# Mutating a nanobody against a LytTR-type protein from Oscillatoriales

The target was an HTH LytTR-type domain-containing protein from Oscillatoriales, and the sequence used may represent a single domain of it.

Target sequence: MNVKVLSIKPSQEPNSYEVLLSIGEDRQIFKFTTEVNQVGGRQLQTTQGERRFSDLFRFNQRVAMNVSKLVVKLHNKEAVELPADVGNFVTPEEAISQLKPIASSVQ

Starting nanobody (VHH): QVQLVESGGGLVQSGDSLRLSCTASGRTDSIVLMGWYRQAPGKRRELVADINSNGRQDYADSVKGRFTISRDNTKDTVYLQMNSLKPEDTAVYYCNAIASGSSKKYWGKGTQVTVSS

In silico complex, binder last:
Amino acid sequence: MNVKVLSIKPSQEPNSYEVLLSIGEDRQIFKFTTEVNQVGGRQLQTTQGERRFSDLFRFNQRVAMNVSKLVVKLHNKEAVELPADVGNFVTPEEAISQLKPIASSVQ
Amino acid sequence: QVQLVESGGGLVQSGDSLRLSCTASGRTDSIVLMGWYRQAPGKRRELVADINSNGRQDYADSVKGRFTISRDNTKDTVYLQMNSLKPEDTAVYYCNAIASGSSKKYWGKGTQVTVSS
């Protein structure tokens, strides 16, 4: 199922955004929060989706990262062209099924 | 809460047009997306079209060029203009709305559209 970011809008809380996604024919809104952290002496700007988002996308980390990158761009006032294709959604069943044929290589 | 009421369904002939309306009431200030889904007997509910608060429209491939979604900017009403109707468009059409702040989704009771073959 194709995933697109349809809109990103500031919420009432600072550094927080409401992200409207299409997941195939489904439409869902998730809250994201952007913050600056120190990691190994460097500043990193990260965006985290609410628990519902993280739970839904736990087998789709590349897609989740692509969504977060768009939120960070908007937060930094960079141009973001929407709707944006952020990849394909793979269900937990599909993700597990794709791994099992090569399970003999896992050490 | 938000309530959605559809209207405009009916029985028509292949090639005819219909216009569906959906009016939202209640706490409509939080609505960020309104649209239409349809469900034919024995099939999954499928997206037909939606329109966001910025006016961006989205359509299923099966209806592109035939259907047009629009919004009344003075009321929380959306319209679906359905042209060149085909028997495969026969379904119950449901209005849908998505509200900000709580990820709530709202559904109408549906309106029947029947296109005779």

Residues are numbered sequentially along each chain, not by an antibody scheme. The site lay mostly on the target's strands, which presented hydrophobic Leu6, Leu20 and Ile29 among polar Lys9, Glu18, Asp26, Arg27 and Gln28. Target loops added Glu25, Leu82 and Pro83, and a helix supplied Arg52.

Each step mutated the best design so far, called the template. All structures, and every verdict of stronger, weaker or unchanged binding, came from computation rather than measurement.

## Step 1: D58N + K105Q

Pairing D58N in CDR2 with K105Q in CDR3 gave a large predicted loss. In the template, Asp58 formed a salt bridge with target Arg27, while Lys105 bridged to target Asp26 and hydrogen-bonded to the Arg27 backbone. With neutral amides replacing these charges, the nanobody could not be placed reliably on the target. This step did not separate the effects of the mutations.

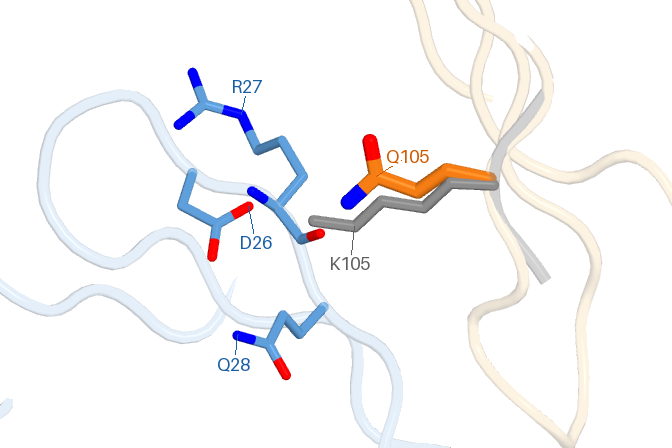
K105Q near target Asp26, Arg27 and Gln28, with the variant laid onto the template's pose, the old side chain gray, the new one orange and target residues blue. Each close-up shows one of several predicted models, with close polar atoms joined by dashes; the discussion ignores those that don't recur across predictions.

## Step 2: D58N

D58N alone also produced a large predicted loss. Asparagine has nearly the shape of aspartate but lacks the charge for a salt bridge with target Arg27, and again no dependable binding arrangement emerged. The starting design appeared to rely on that charge, and it remained the template.

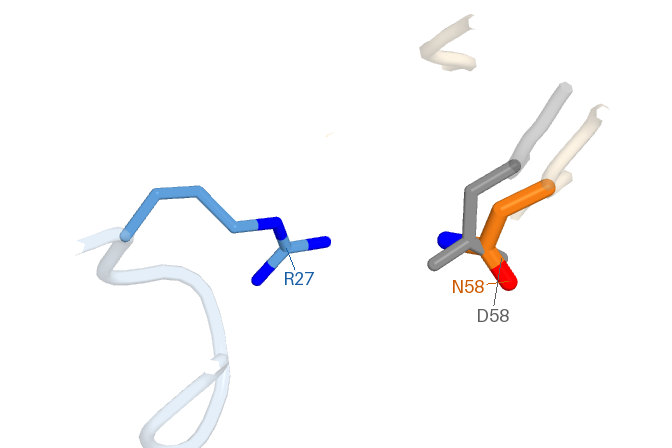
D58N beside target Arg27.

## Step 3: S53D

S53D, in CDR2, brought a predicted gain. Ser53 had hydrogen-bonded to target Lys9, and Asp53 turned that contact into a salt bridge. A carboxylate probably suited the lysine's positive charge better than a neutral hydroxyl did. Binder Ile98 also picked up contact with target Leu20. This variant became the template.

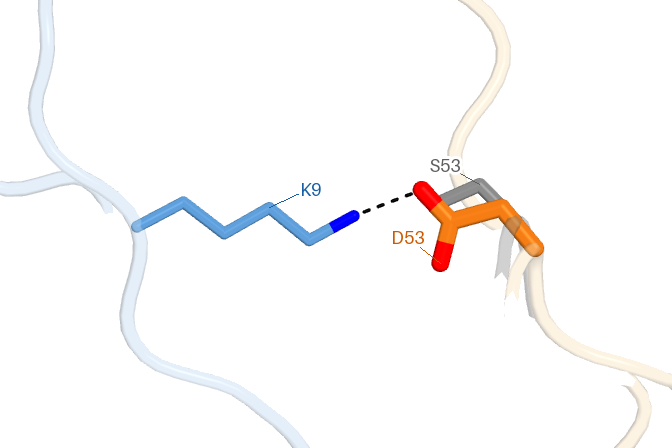
S53D beside target Lys9.

## Step 4: I31V + N52L

A predicted gain followed from I31V in CDR1 together with N52L in CDR2. Binder position 31 made no lasting contact before or after. Asn52 had made none either, but Leu52 settled against target Leu6 and Leu20, and binder Leu33 gained packing on Leu20 relative to the template. Covering this hydrophobic patch was the likeliest explanation, although neither mutation was tested alone. Both were carried forward.

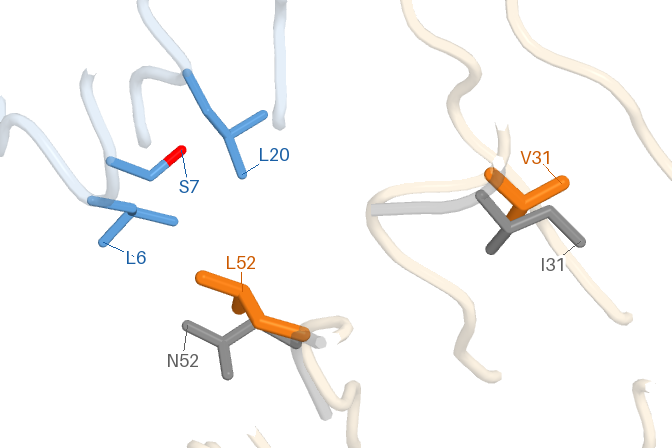
N52L and I31V, with target Leu6, Ser7 and Leu20.

## Step 5: G101N + K105L

The CDR3 mutations G101N + K105L caused a large predicted loss. The backbone of Gly101 had hydrogen-bonded to target Glu18, which Asn101 only grazed. Leu105 rested against target Arg27 but could not reproduce the lysine's salt bridge to Asp26 or its bond to the target backbone. Binder Leu52 also left the leucine patch, and Ser103 left target Arg52. Either mutation could have disturbed the fit, and neither was kept.

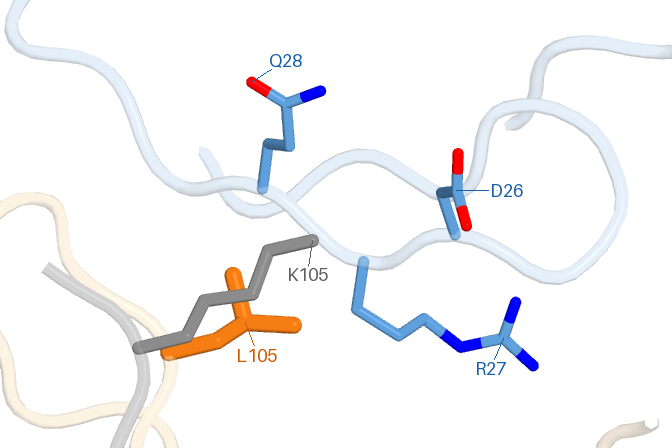
K105L with target Asp26, Arg27 and Gln28.

## Step 6: A99W + K105N

With A99W + K105N, both in CDR3, predicted binding stayed about the same. Ala99 had scarcely reached target Ile29, and the much larger Trp99 found no consistent partner. Asn105 gave up the salt bridge to target Asp26 but still donated a hydrogen bond to the Arg27 backbone, which may have limited the cost. Packing also lapsed between binder Leu52, Ile98 and Ser103 and target Leu6, Leu20 and Arg52, respectively, so the contacts did not fully explain the even result. The template was retained.

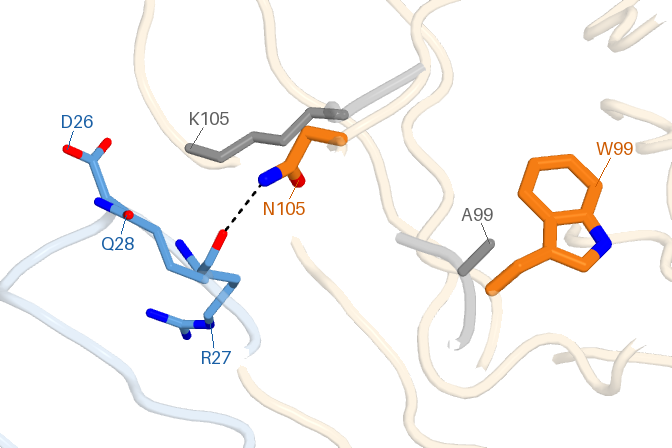
K105N and A99W, with target Asp26, Arg27 and Gln28.

## Step 7: D58N

On the current template, D58N gave no appreciable predicted gain or loss. The salt bridge to target Arg27 disappeared, leaving Asn58 in only marginal contact. The same mutation had been very costly in step 2, so the mutations adopted since then had presumably added enough support to make this bridge dispensable. Asp58 stayed in the template.

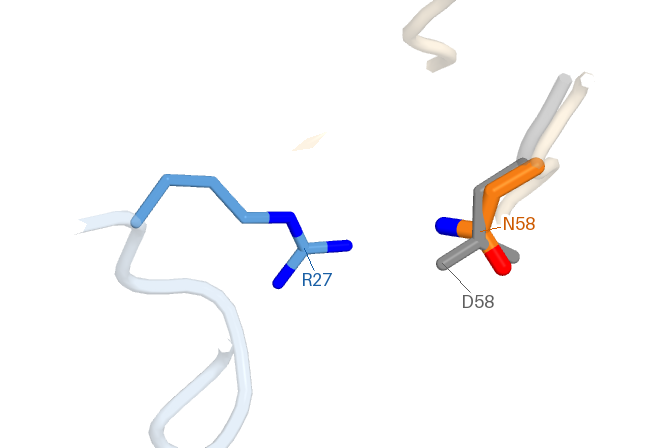
D58N next to target Arg27.

## Step 8: S102E + S103D

Placing acids in CDR3 through S102E + S103D led to a predicted loss. Glu102, like the serine before it, merely brushed target Ile29. Asp103 kept its packing against target Arg52 and added a salt bridge to it, while binder Leu33 lost contact with target Leu20. The new bridge was not enough, perhaps because neighbouring acids repel each other and are costly to draw out of water. The pair was dropped.

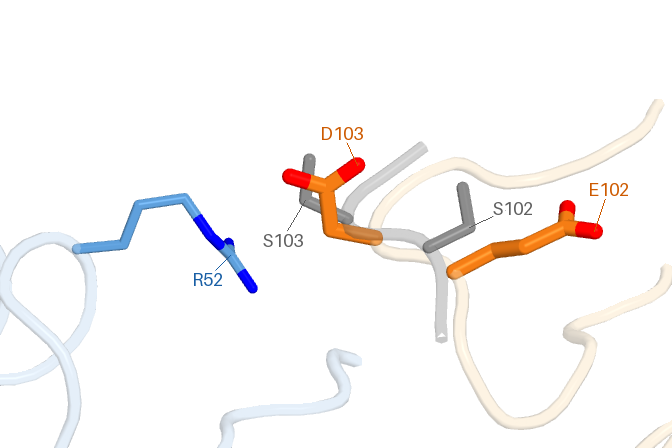
S103D and S102E, with target Arg52.

## Step 9: D58N + K105N

Combining D58N with K105N resulted in a predicted loss. Asn58 hardly met target Arg27, Asn105 held the backbone of that residue without bridging to Asp26, and binder Leu52 came away from target Leu6 and Leu20. Each mutation had appeared in a neutral variant of this template, suggesting that it could spare either charge more easily than both. The template did not change.

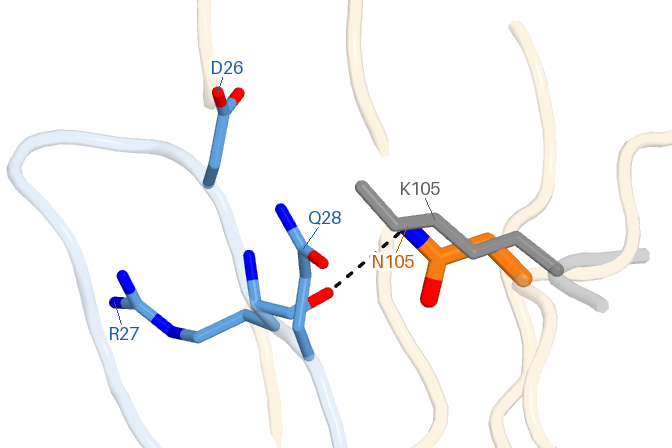
K105N near target Asp26, Arg27 and Gln28.

## Step 10: K105D

The charge reversal K105D registered as a predicted loss and was set aside. Asp105 made only slight contact with target Arg27, having lost the backbone hydrogen bond and the salt bridge to target Asp26. A short carboxylate cannot donate that bond and would be expected to repel Asp26, either of which could account for the result.

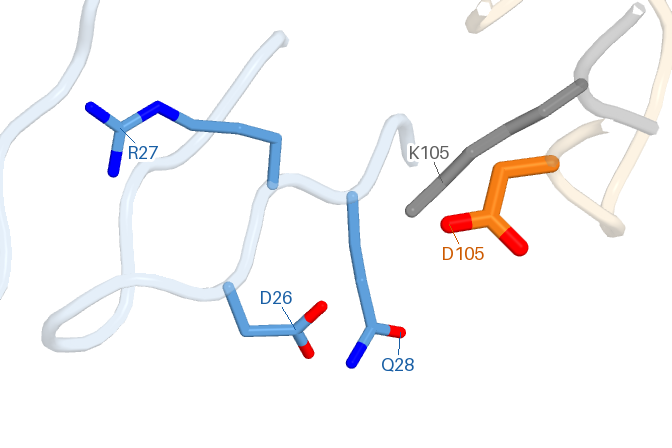
K105D with target Asp26, Arg27 and Gln28.

## Step 11: L33Y + G101N

L33Y in CDR1, made together with G101N, incurred a large predicted loss. Tyr33 lay against target Leu20 and Arg27 as leucine had, whereas Asn101 lost the backbone bond to target Glu18. Binder Leu52, Asp58 and Ser103 also lost their respective contacts with target Leu20, Arg27 and Arg52. G101N was shared with step 5, hinting that the loop needed glycine's backbone freedom, though the mutation was never isolated. The variant was discarded.

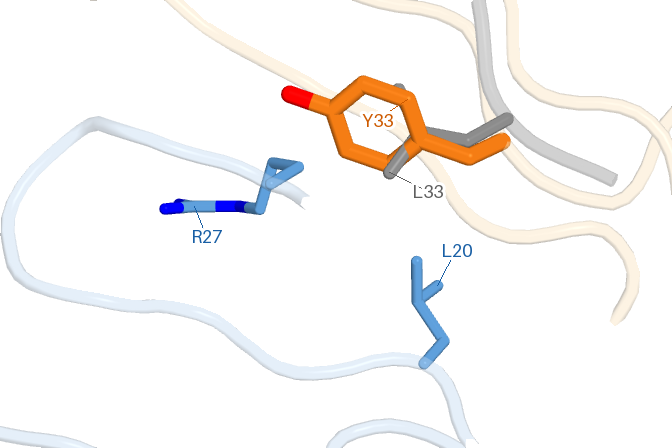
L33Y with target Leu20 and Arg27.

## Step 12: S103P + K105Q

S103P + K105Q left predicted binding essentially level. Pro103 took over the serine's packing against target Arg52. Gln105 kept the bond to the target's Arg27 backbone and replaced the Asp26 salt bridge with a hydrogen bond. A long, neutral donor thus seemed able to do much of the lysine's work, although proline might have offset some cost. The template stood.

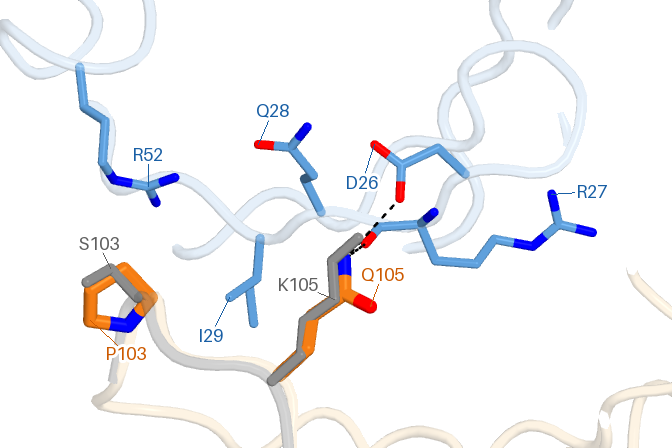
K105Q and S103P, with target Asp26, Arg27, Gln28, Ile29 and Arg52.

## Step 13: L33V + D50Q

A large predicted loss came from L33V in CDR1 with D50Q in CDR2. Leu33 had covered target Leu20 and Arg27, and Asp50 had formed a salt bridge with the same arginine. Shortening one side chain and neutralizing the other probably undermined the hold on Arg27, but the modelled complex was too uncertain to show new contacts. Neither mutation went forward.

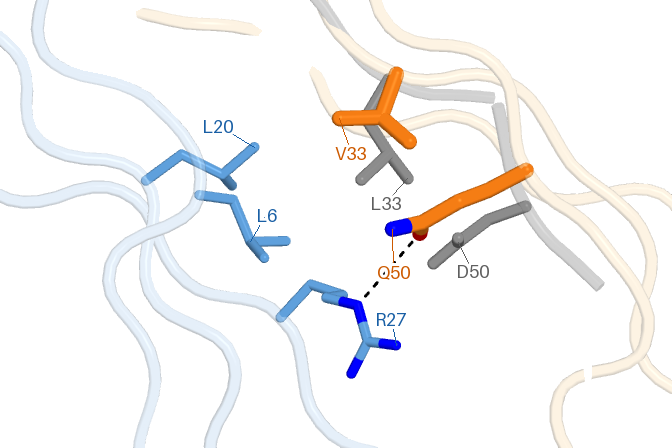
L33V and D50Q, with target Leu6, Leu20 and Arg27.

## Step 14: L33Y + S103P

L33Y + S103P yielded a predicted gain and became the template. The partners were unchanged: target Leu20 and Arg27 for Tyr33, and target Arg52 for Pro103. Meanwhile binder Leu52 and Ile98 lost contact with Leu20, and Asp58 lost its salt bridge, so the contacts alone did not explain the gain. An aromatic ring may cover the arginine better, and proline may stiffen CDR3, but neither could be credited separately. The result added to the suspicion that G101N had driven the loss in step 11.

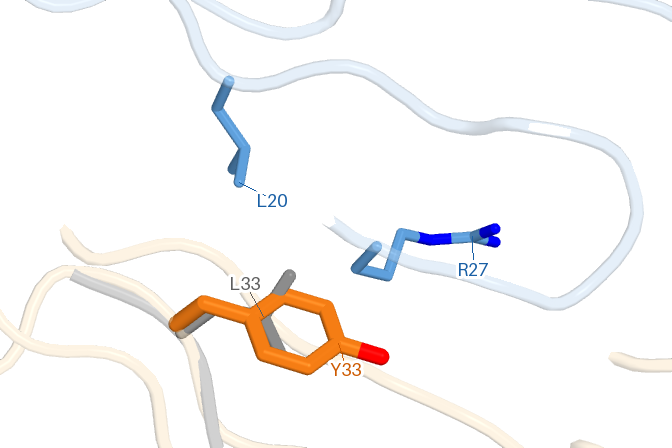
L33Y beside target Leu20 and Arg27.

## Step 15: D50Y + L52F

Introducing aromatic rings into CDR2 with D50Y + L52F gave a large predicted loss. Asp50 had paired with target Arg27, and binder Leu52 had leaned on target Leu6, but no trustworthy placement was found for the variant. As in step 13, removal of the acid at position 50 was a plausible cause, though crowding by the rings could also have contributed. Both mutations were rejected.

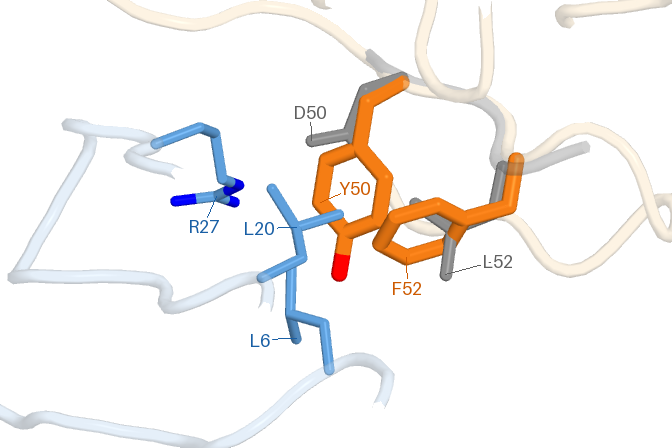
L52F and D50Y laid onto the template's pose, with target Leu6, Leu20 and Arg27.

## Step 16: K105N

Made alone, K105N showed a large predicted loss. Asn105 lost the salt bridge to target Asp26 and, unlike in steps 6 and 9, also failed to bond to the Arg27 backbone. Renewed packing of binder Ile98 on target Leu20 did not compensate. With Tyr33 and Pro103 present, the loop may have been less able to bring a short amide within reach. Lys105 was kept.

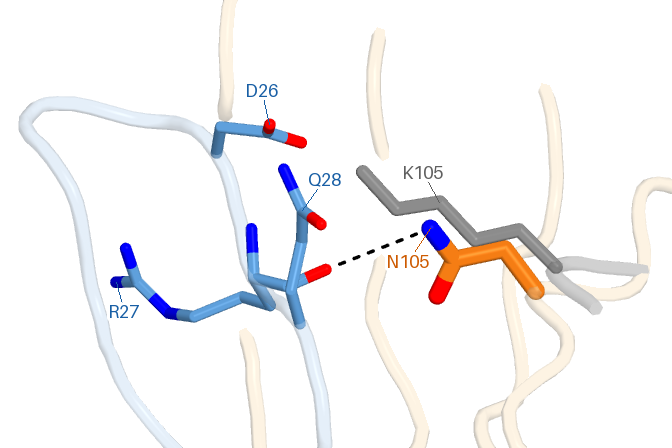
K105N alongside target Asp26, Arg27 and Gln28.

## Step 17: P103G

For P103G in CDR3, the outcome was a large predicted loss. Pro103 had rested against target Arg52, while Gly103 only skimmed target Ile29. Binder Val32 and Leu52 gained packing on target Ile29 and Leu20, respectively, and Ser100 gained a hydrogen bond to target Glu18, yet these did not rescue the design. Glycine probably cost both the Arg52 contact and loop rigidity, and proline remained in the template.

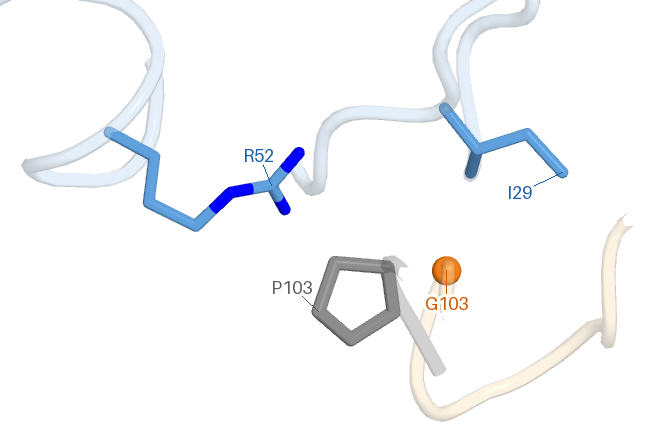
P103G with target Ile29 and Arg52.

## Step 18: T28L + D58N

T28L in CDR1 plus D58N made little difference to predicted binding. Binder position 28 had no regular target contact as either threonine or leucine. Asp58 was by now only in glancing contact with target Arg27, as was Asn58, so there was apparently little left to lose. The mutations were not adopted.

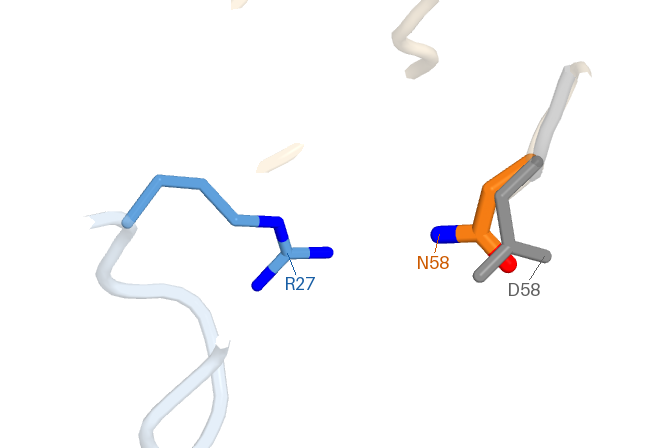
D58N near target Arg27.

## The final design and what the target wants

The best design came from step 14 and carried I31V + L33Y + N52L + S53D + S103P. It showed a large predicted gain over the starting nanobody, and its interface was modelled with confidence.

Final sequence: QVQLVESGGGLVQSGDSLRLSCTASGRTDSVVYMGWYRQAPGKRRELVADILDNGRQDYADSVKGRFTISRDNTKDTVYLQMNSLKPEDTAVYYCNAIASGSPKKYWGKGTQVTVSS

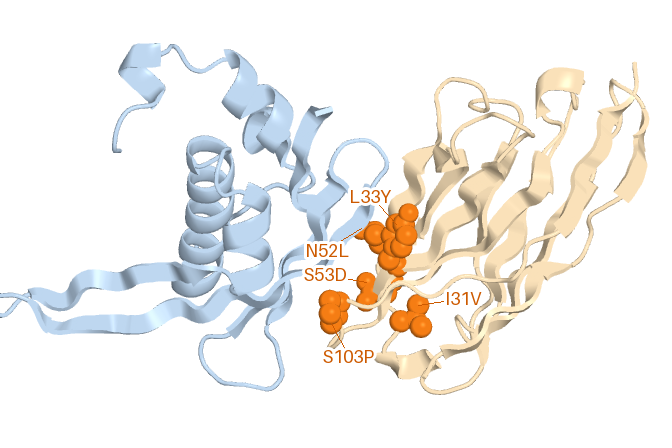
The whole final complex, with the target pale blue, the binder pale orange and the side chains that differ from the start as orange spheres.

The predictions favored a binder built around target Arg27, with an acid at position 50 to pair with its charge and Tyr33 and Ile98 packed against it. At binder position 105 they favored a long hydrogen-bond donor able to reach both target Asp26 and the Arg27 backbone. Lysine filled that role, and glutamine was tolerated alongside S103P. Asparagine depended on the background, aspartate was unfavorable, and leucine appeared only in a losing pair.

Around this core, the favored residues were an aspartate at 53 facing target Lys9, a leucine at 52 on target Leu6, a glycine at 101 with its backbone bonded to target Glu18, and a proline at 103 against target Arg52. Binder Tyr37 and Leu47 contacted target Glu25, and Arg56 contacted target Pro83, but these positions, like Ile98, were never varied. Asp58 mattered early and became largely dispensable as the interface developed.

The predictions disfavored glycine at 103, acids at 102 and 103 together, and every variant that replaced Asp50 or Gly101, although those replacements always came with another mutation. Variants that added hydrophobic bulk at 28 or 99, where it found no partner, offered no predicted gain.